The starting design is a helical minibinder of 63 residues, set against a bacterial Knr4/Smi1-like domain-containing protein.

Starting design: MKKERIVKRFLKFQWAYAEFYARHSSKTPEEEYERLKEILDDFLELYKDNEDEALRKFNKDLR

Target: MDEFWTNSKYFTGPPLRDGMVQEAEALLGYKLPASYIALLQSRNGGTPIRDCFPTTTPTLWAKDHIALSGIRGVGGEWGIDSASLGSIPMIQEWGYPNIGIVIGECPSAGHDAVMLDYSLCGASGEPRVVHVETECSPLQVTFLASNFQSFINGLVSSDVYAAEV

Modelled complex:
């Protein structure tokens, strides 16, 4: 049993096969973090069991955290490289900043998302992980983690926040 | 159009959102799905008359 992912098959793409990562990197123009690729070997996208991340500043979701409904994989309808649902349409059509890759779905119908942010490291570097809200002017970008491994290690259960309904 | 993008995404992800909200409540995914459907129906109805209010209410209702 994979203790990272729920039993939901939502956001899950086909098994990760040779070439899928390279095709996504070529399309998106960024090198994907090794830790992201390693996570996707266990399941190519899905819904994390620990689906909240603490913040030190308020977000549209809560005063002290954000929530995730999914982590996107590579390929298929749900992947970061999907023409209809992926990172490029989120940036071009939903107003997300052109700083990297939208890799995390939030339960807001597109008003916030989690991004890999390459703006400080360049396209081949190790991106930080940020939360972005698009219904603000200027856009609100909230730091989450210095790299993707730290981001997934820092995810917490919503039970931590149960008293804040 | 902002409405069309919202509706398309909401319909596509509606069950994923229902599962998410059910995990954070005492309700079933089916109960949350019905709540989300009502939110979308209200949005579409209000949008006919007042686009800004419809967007504001939709965002509030999801949260």
């Amino acid at each position: 049993m994979d203790e990272f992912w729920t039993n939901s098959k939502y956001f899950t793409g086909p098994p990760l096969r040779d070439g899928m990562v390279q095709e996504a990197e070529a399309l998106l123009g960024y090198k994907l973090p090794a830790s992201y690729i390693a996570l996707l070997q266990s399941r190519n996208g899905g819904t994390p069991i620990r689906d909240c991340f603490p913040t030190t500043t308020p977000t549209l979701w809560a005063k002290d955290h954000i929530a995730l409904s999914g982590i996107r994989g590579v390929g298929g309808e749900w992947g970061i490289d999907s023409a209809s649902l992926g990172s490029i349409p989120m940036i071009q059509e939903w107003g997300y900043p052109n700083i990297g890759i939208v890799i995390g779905e939030c339960p807001s119908a597109g008003h916030d998302a989690v991004m890999l942010d390459y703006s400080l490291c360049g396209a081949s570097g190790e991106p930080r992980v940020v939360h972005v809200e698009t219904e603000c002017s200027p856009l609100q970008v909230t730091f989450l983690a210095s790299n993707f491994q730290s981001f997934i290690n820092g995810l917490v259960s919503s039970d931590v926040y149960a008293a804040e309904v | 159009m902002k409405k069309e993008r919202i509706v398309k995404r909401f319909l596509k992800f509606q069950w994923a959102y229902a599962e998410f909200y059910a995990r954070h409540s005492s309700k079933t995914p089916e109960e949350e799905y019905e709540r989300l459907k009502e939110i979308l129906d209200d949005f579409l109805e209000l949008y006919k008359d007042n686009e800004d209010e419809a967007l504001r209410k939709f965002n509030k209702d999801l949260r």

Nothing here is measured: structures and effects on binding all come from a model.

Helix 1 makes most of the interface. Binder Phe13 lies against target Phe11 and Trp78, binder Tyr17 hydrogen-bonds to target Glu105, and binder Phe20 rests by target Trp61 and Pro107. Helix 3 meets the target loop from Ser108 to His111. Replaced residues are always the binder's, and the residues they touch are the target's.

Trial 1 changes Ile6 to Met and Phe13 to Gln. Ile6 grazes Trp94 and His111, while Phe13 touches Phe11, Trp78, Leu85 and Glu105. The predicted effect is negative. No reliable pose emerges, so contacts cannot explain it.

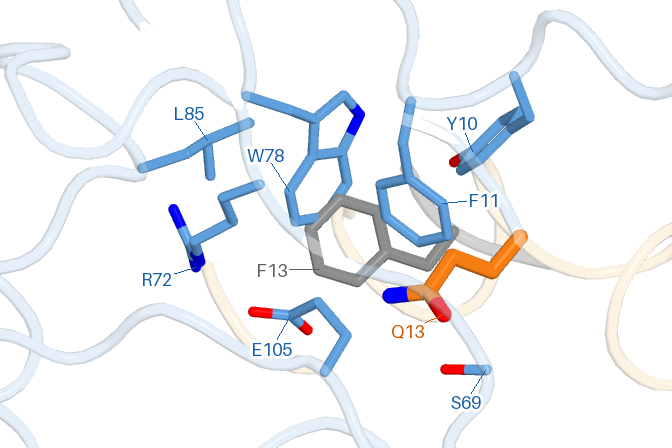
Phe13 (gray) to Gln (orange), with target residues including Phe11, Trp78 and Glu105 in blue. These views use one predicted model apiece and draw its polar contacts as dashes; the description keeps to bonds found in a majority of the models.

Trial 2 pairs Phe13 to Asn with His24 to Arg, where the histidine hydrogen-bonds to Asp51 and Ser158. The pair is predicted to be harmless, but brings no gain and is dropped. Asn13 keeps only Trp78, and Arg24 forms a salt bridge with Asp51, perhaps offsetting the lost packing.

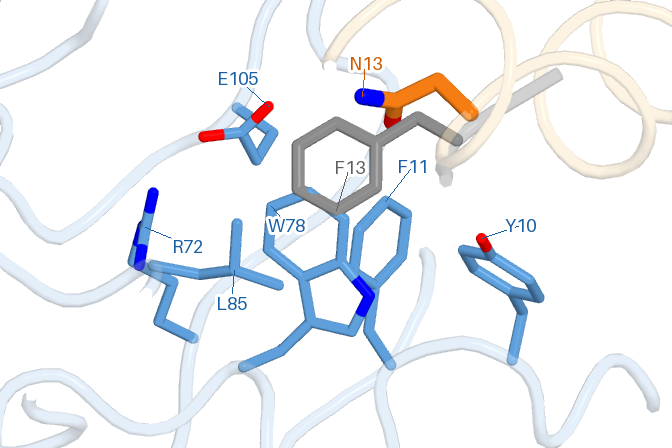
Phe13 to Asn, near target Phe11, Trp78 and Leu85.

Trial 3 makes Phe13 to His and Arg63 to Glu. The terminal arginine lies on Trp61 and hydrogen-bonds to its backbone. These replacements are predicted to be harmful, and the complex is too uncertain to interpret.

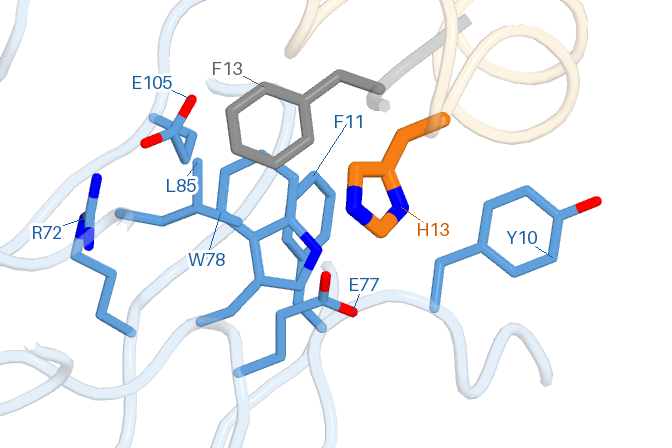
Phe13 to His, with target Phe11, Trp78 and Glu105.

In trial 4, Trp15 to Tyr alters a contact with Tyr10, and Glu32 to Tyr alters a helix 2 position with no lasting target contact. The predicted effect is negative. Without a dependable pose, the cause stays open.

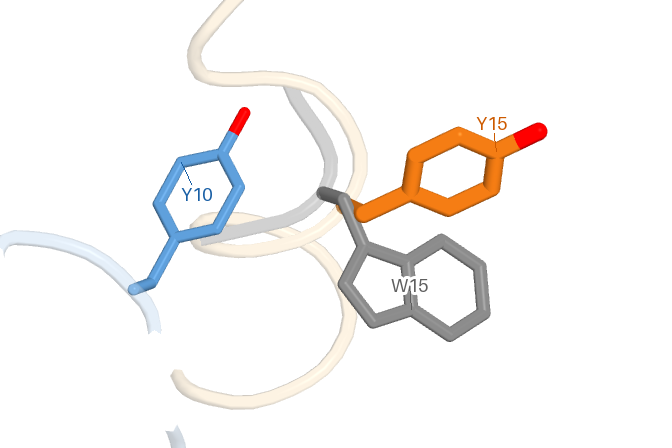
Trp15 to Tyr, beside target Tyr10.

Trial 5 combines Phe10 to Tyr, a position resting on Ala109, with Phe13 to Asp. The combination is predicted to be harmful. Aspartate might repel target Glu105, but no trustworthy pose is available to show this.

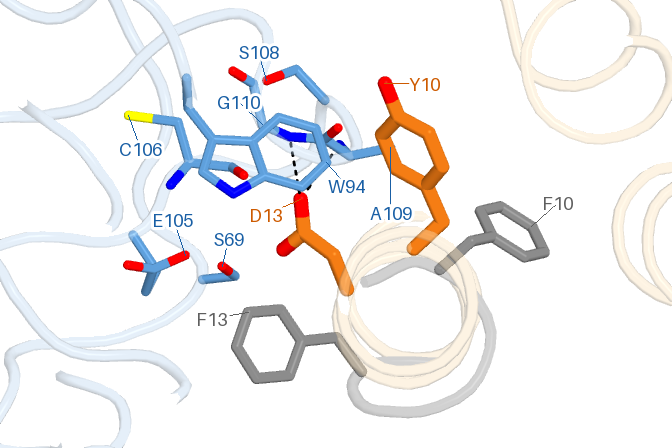
Phe13 to Asp and Phe10 to Tyr, with target Trp94, Glu105 and Ala109.

Trial 6 takes Ile6 to Thr, at the edge of His111, and His24 to Arg, beside Asp51. The predicted effect is positive, and this becomes the working design. Thr6 settles against His111 and Arg24 pairs with Asp51, although binder Tyr21 loosens from Pro107. Either the closer fit or the charge pair could be responsible.

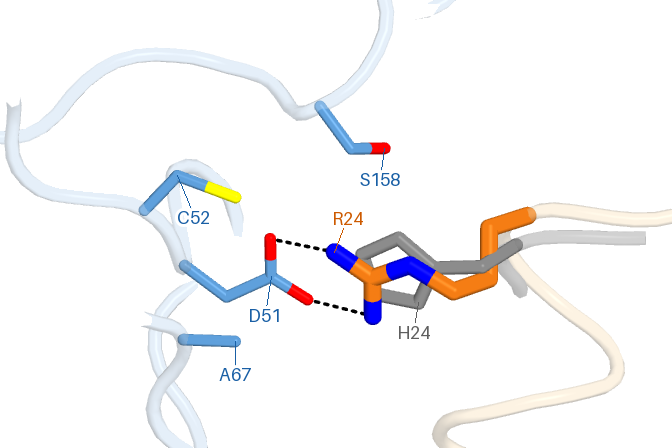
His24 to Arg, with target Asp51 and Ser158.

Trial 7 replaces two aromatics: Phe13 to Ala, where the ring touches Phe11, Trp78 and Glu105, and Trp15 to Glu, beside Tyr10. Together they are predicted to be helpful, and both are kept. Ala13 still reaches Trp78, Glu15 adds a hydrogen bond to its packing against Tyr10, and binder Thr6 gains one to His111. These polar contacts may outweigh the lost aromatic surface.

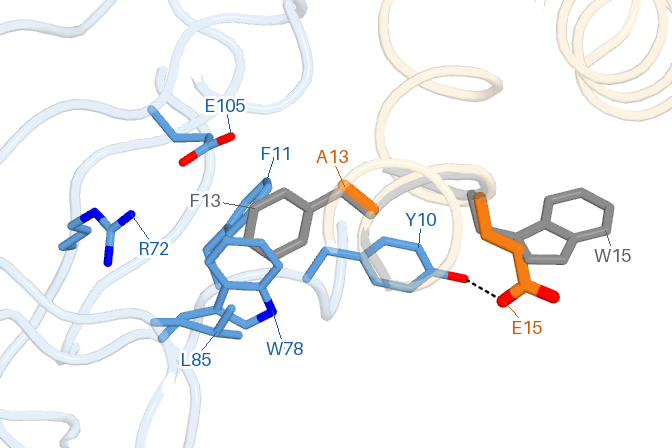
Phe13 to Ala and Trp15 to Glu, with target Tyr10, Phe11 and Trp78.

Trial 8 makes Arg5 to Gln and Ala13 to Ser. Arg5 lies along Glu93 and Trp94, bonding to the Glu93 backbone, and Ala13 touches Trp78. The predicted effect is negative. Gln5 still bonds to Glu93 and Ser13 still meets Trp78, but target His111 loses packing from binder Thr6 and a hydrogen bond from binder Asn59, a possible cause.

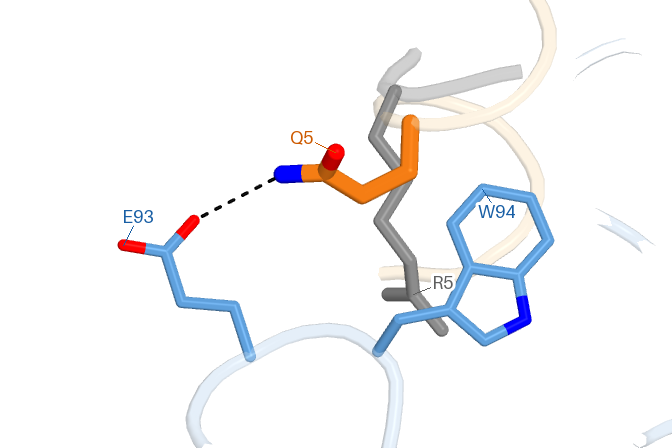
Arg5 to Gln, with target Glu93 and Trp94.

Trial 9 changes Thr6 to Phe and Arg24 to Leu, the partners of His111 and Asp51 respectively. This is predicted to be very harmful. Phe6 spreads over Trp94, Ala109 and His111, and Leu24 meets Trp61. The added nonpolar contact apparently cannot make up for the hydrogen bond and salt bridge.

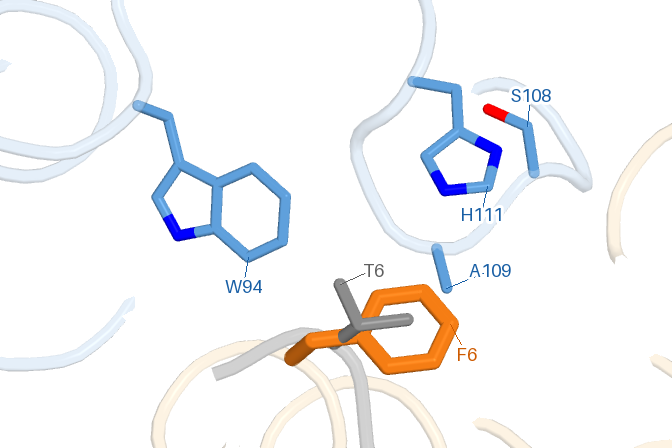
Thr6 to Phe, with target Trp94, Ala109 and His111.

Trial 10 tries Phe10 to Leu and Leu55 to His. Phe10 covers Ala109, and Leu55, on helix 3, skims His111 and Glu135. The predicted effect is negative. His55 engages both and hydrogen-bonds to His111, which loses its bonds to binder Thr6 and Asn59. Leu10 scarcely reaches Ala109, so the exchange seems to cost more than it adds.

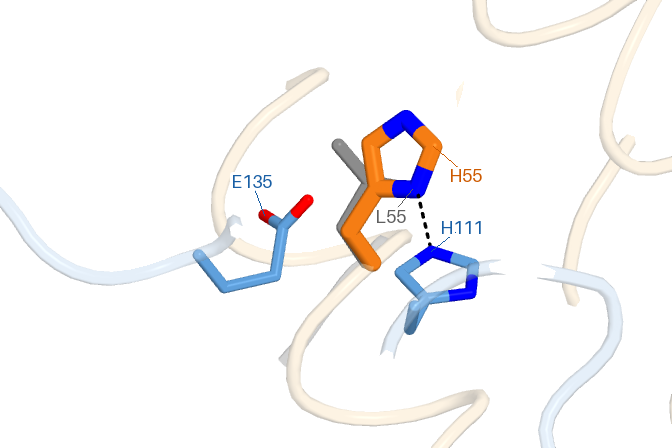
Leu55 to His, with target His111 and Glu135.

Trial 11 makes Arg9 to His and Phe58 to Leu. Arg9 touches Met90, Trp94 and Ala109 and forms a salt bridge with Glu105, close to target Arg72. Phe58 rests on Ala109 and His111. The predicted effect is strongly positive, and both replacements enter the working design. His9 keeps that packing, adds Trp78 and Gly110, and hydrogen-bonds to Glu105, while Leu58 makes only faint contact. A largely neutral ring plausibly satisfies Glu105 without repelling Arg72, though this trial cannot divide the credit.

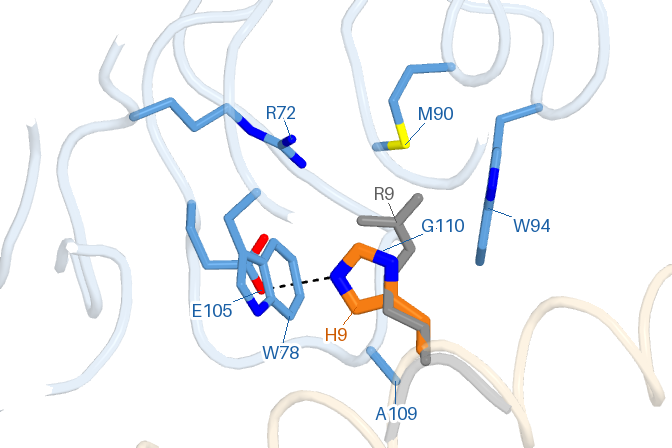
Arg9 to His, among target Arg72, Trp78, Trp94 and Glu105.

Trial 12 takes Tyr17 to Val and Arg23 to Tyr. Tyr17 hydrogen-bonds to Glu105 and the backbone of Cys106, Ser108 and Ala109. Arg23 pairs with Asp51 and touches target Thr6. The change is predicted to be severely harmful, and no reliable pose remains. Valine cannot supply the tyrosine's side-chain hydrogen bonds, nor tyrosine the arginine's charge, so either loss could matter.

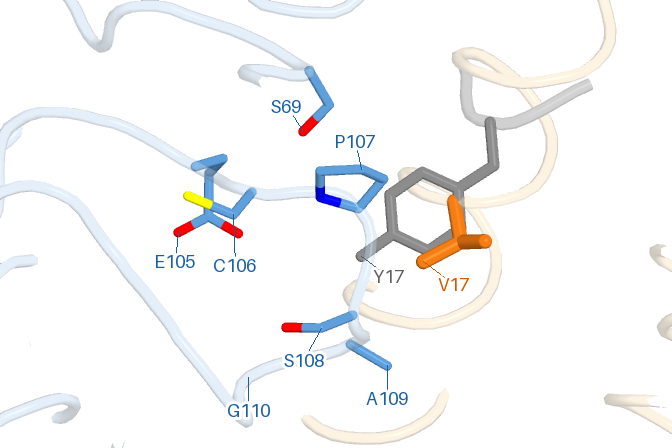
Tyr17 to Val, with target Ser69 and the stretch from Glu105 to Gly110.

In trial 13, Lys8 to Tyr and Tyr21 to Val replace residues that brush Ser84 and Leu85, and Trp61 and Pro107, respectively. The predicted effect is strongly negative. Tyr8 leans on Leu85, Val21 has no lasting contact, and binder Tyr17 loses its bond to Ser108. These modest shifts do not fully explain so large a drop.

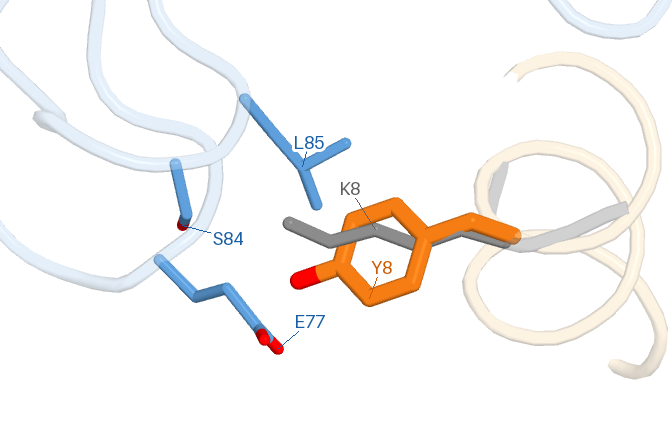
Lys8 to Tyr, near target Glu77, Ser84 and Leu85.

Trial 14 changes Ala13 to Lys, against Trp78, and Leu62 to Phe, against Ser108. The pair is predicted to be very harmful. Lys13 gains a salt bridge with Glu105 and Phe62 covers Pro107 to Ala109, yet binder Thr6 leaves His111 and binder His9 leaves Met90. The extra bulk may shift helix 1 out of place.

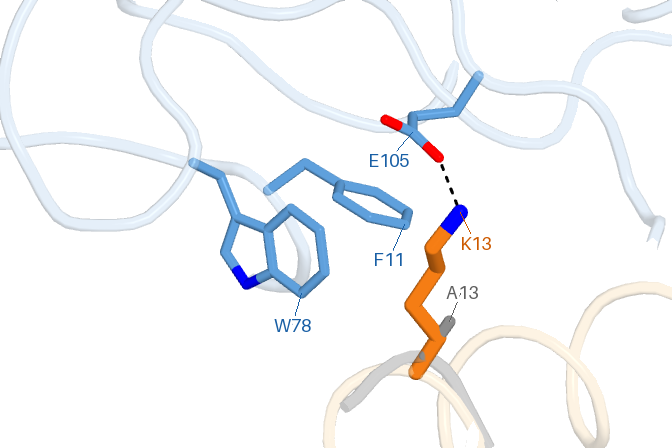
Ala13 to Lys, with target Phe11, Trp78 and Glu105.

Trial 15 combines Phe10 to Tyr, over Ala109, with Arg23 to Glu, where the arginine meets Asp51 and target Thr6. The predicted effect is negative and large. Tyr10 keeps its contact, but Glu23 disengages, probably repelled by Asp51. Tyrosine at position 10 also appears in trial 5, so it may share the blame.

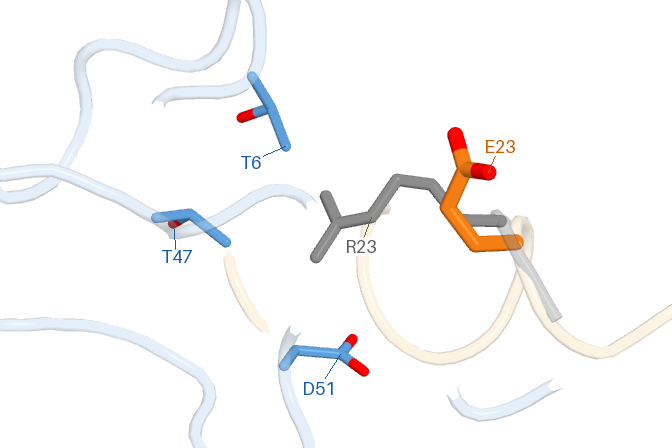
Arg23 to Glu, with target Thr6, Thr47 and Asp51.

Trial 16 makes Leu55 to Ala and Leu58 to Phe. Both leucines lightly touch His111, with Leu55 also near Glu135 and Leu58 near Ala109. This is predicted to be harmful. Phe58 regains Ala109 and Ala55 only grazes Glu135, while binder Tyr17 loses its bond to Ser108. Changes on helix 3 may thus disturb how helix 1 meets the same loop.

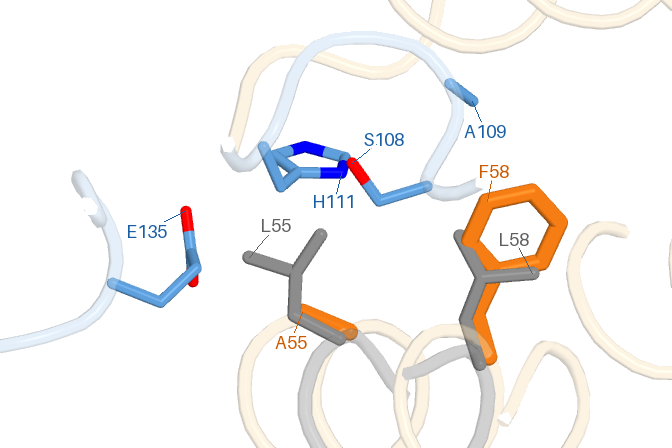
Leu58 to Phe and Leu55 to Ala, with target Ala109, His111 and Glu135.

The best design overall is that of trial 11, predicted to be far better than the start, with a confidently modelled interface. It carries Ile6 to Thr, Arg9 to His, Phe13 to Ala, Trp15 to Glu, His24 to Arg and Phe58 to Leu.

Final design: MKKERTVKHFLKAQEAYAEFYARRSSKTPEEEYERLKEILDDFLELYKDNEDEALRKLNKDLR

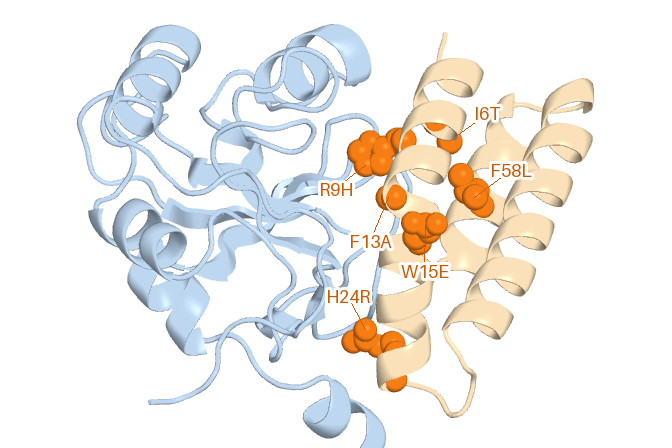
The final complex, with the target pale blue, the binder pale orange and the replaced side chains as orange spheres.

The predictions favor an interface carried by helix 1, although paired replacements leave each residue's share uncertain. At its center, binder Tyr17 bonds to target Glu105 and the adjoining loop, binder Phe10 and Phe20 supply aromatic packing, and binder His9 offers a hydrogen-bonding ring near target Arg72. Around them, the favored binder has a small polar Thr6 for target His111, a small nonpolar Ala13 for target Trp78, Glu15 for target Tyr10, and arginines at 23 and 24 for target Asp51. The predictions argue against removing those positive charges, shrinking binder Tyr17 or Tyr21, putting polar or charged side chains at 13, and adding aromatic bulk at 6, 58 or 62, where new contacts come with the loss of existing hydrogen bonds.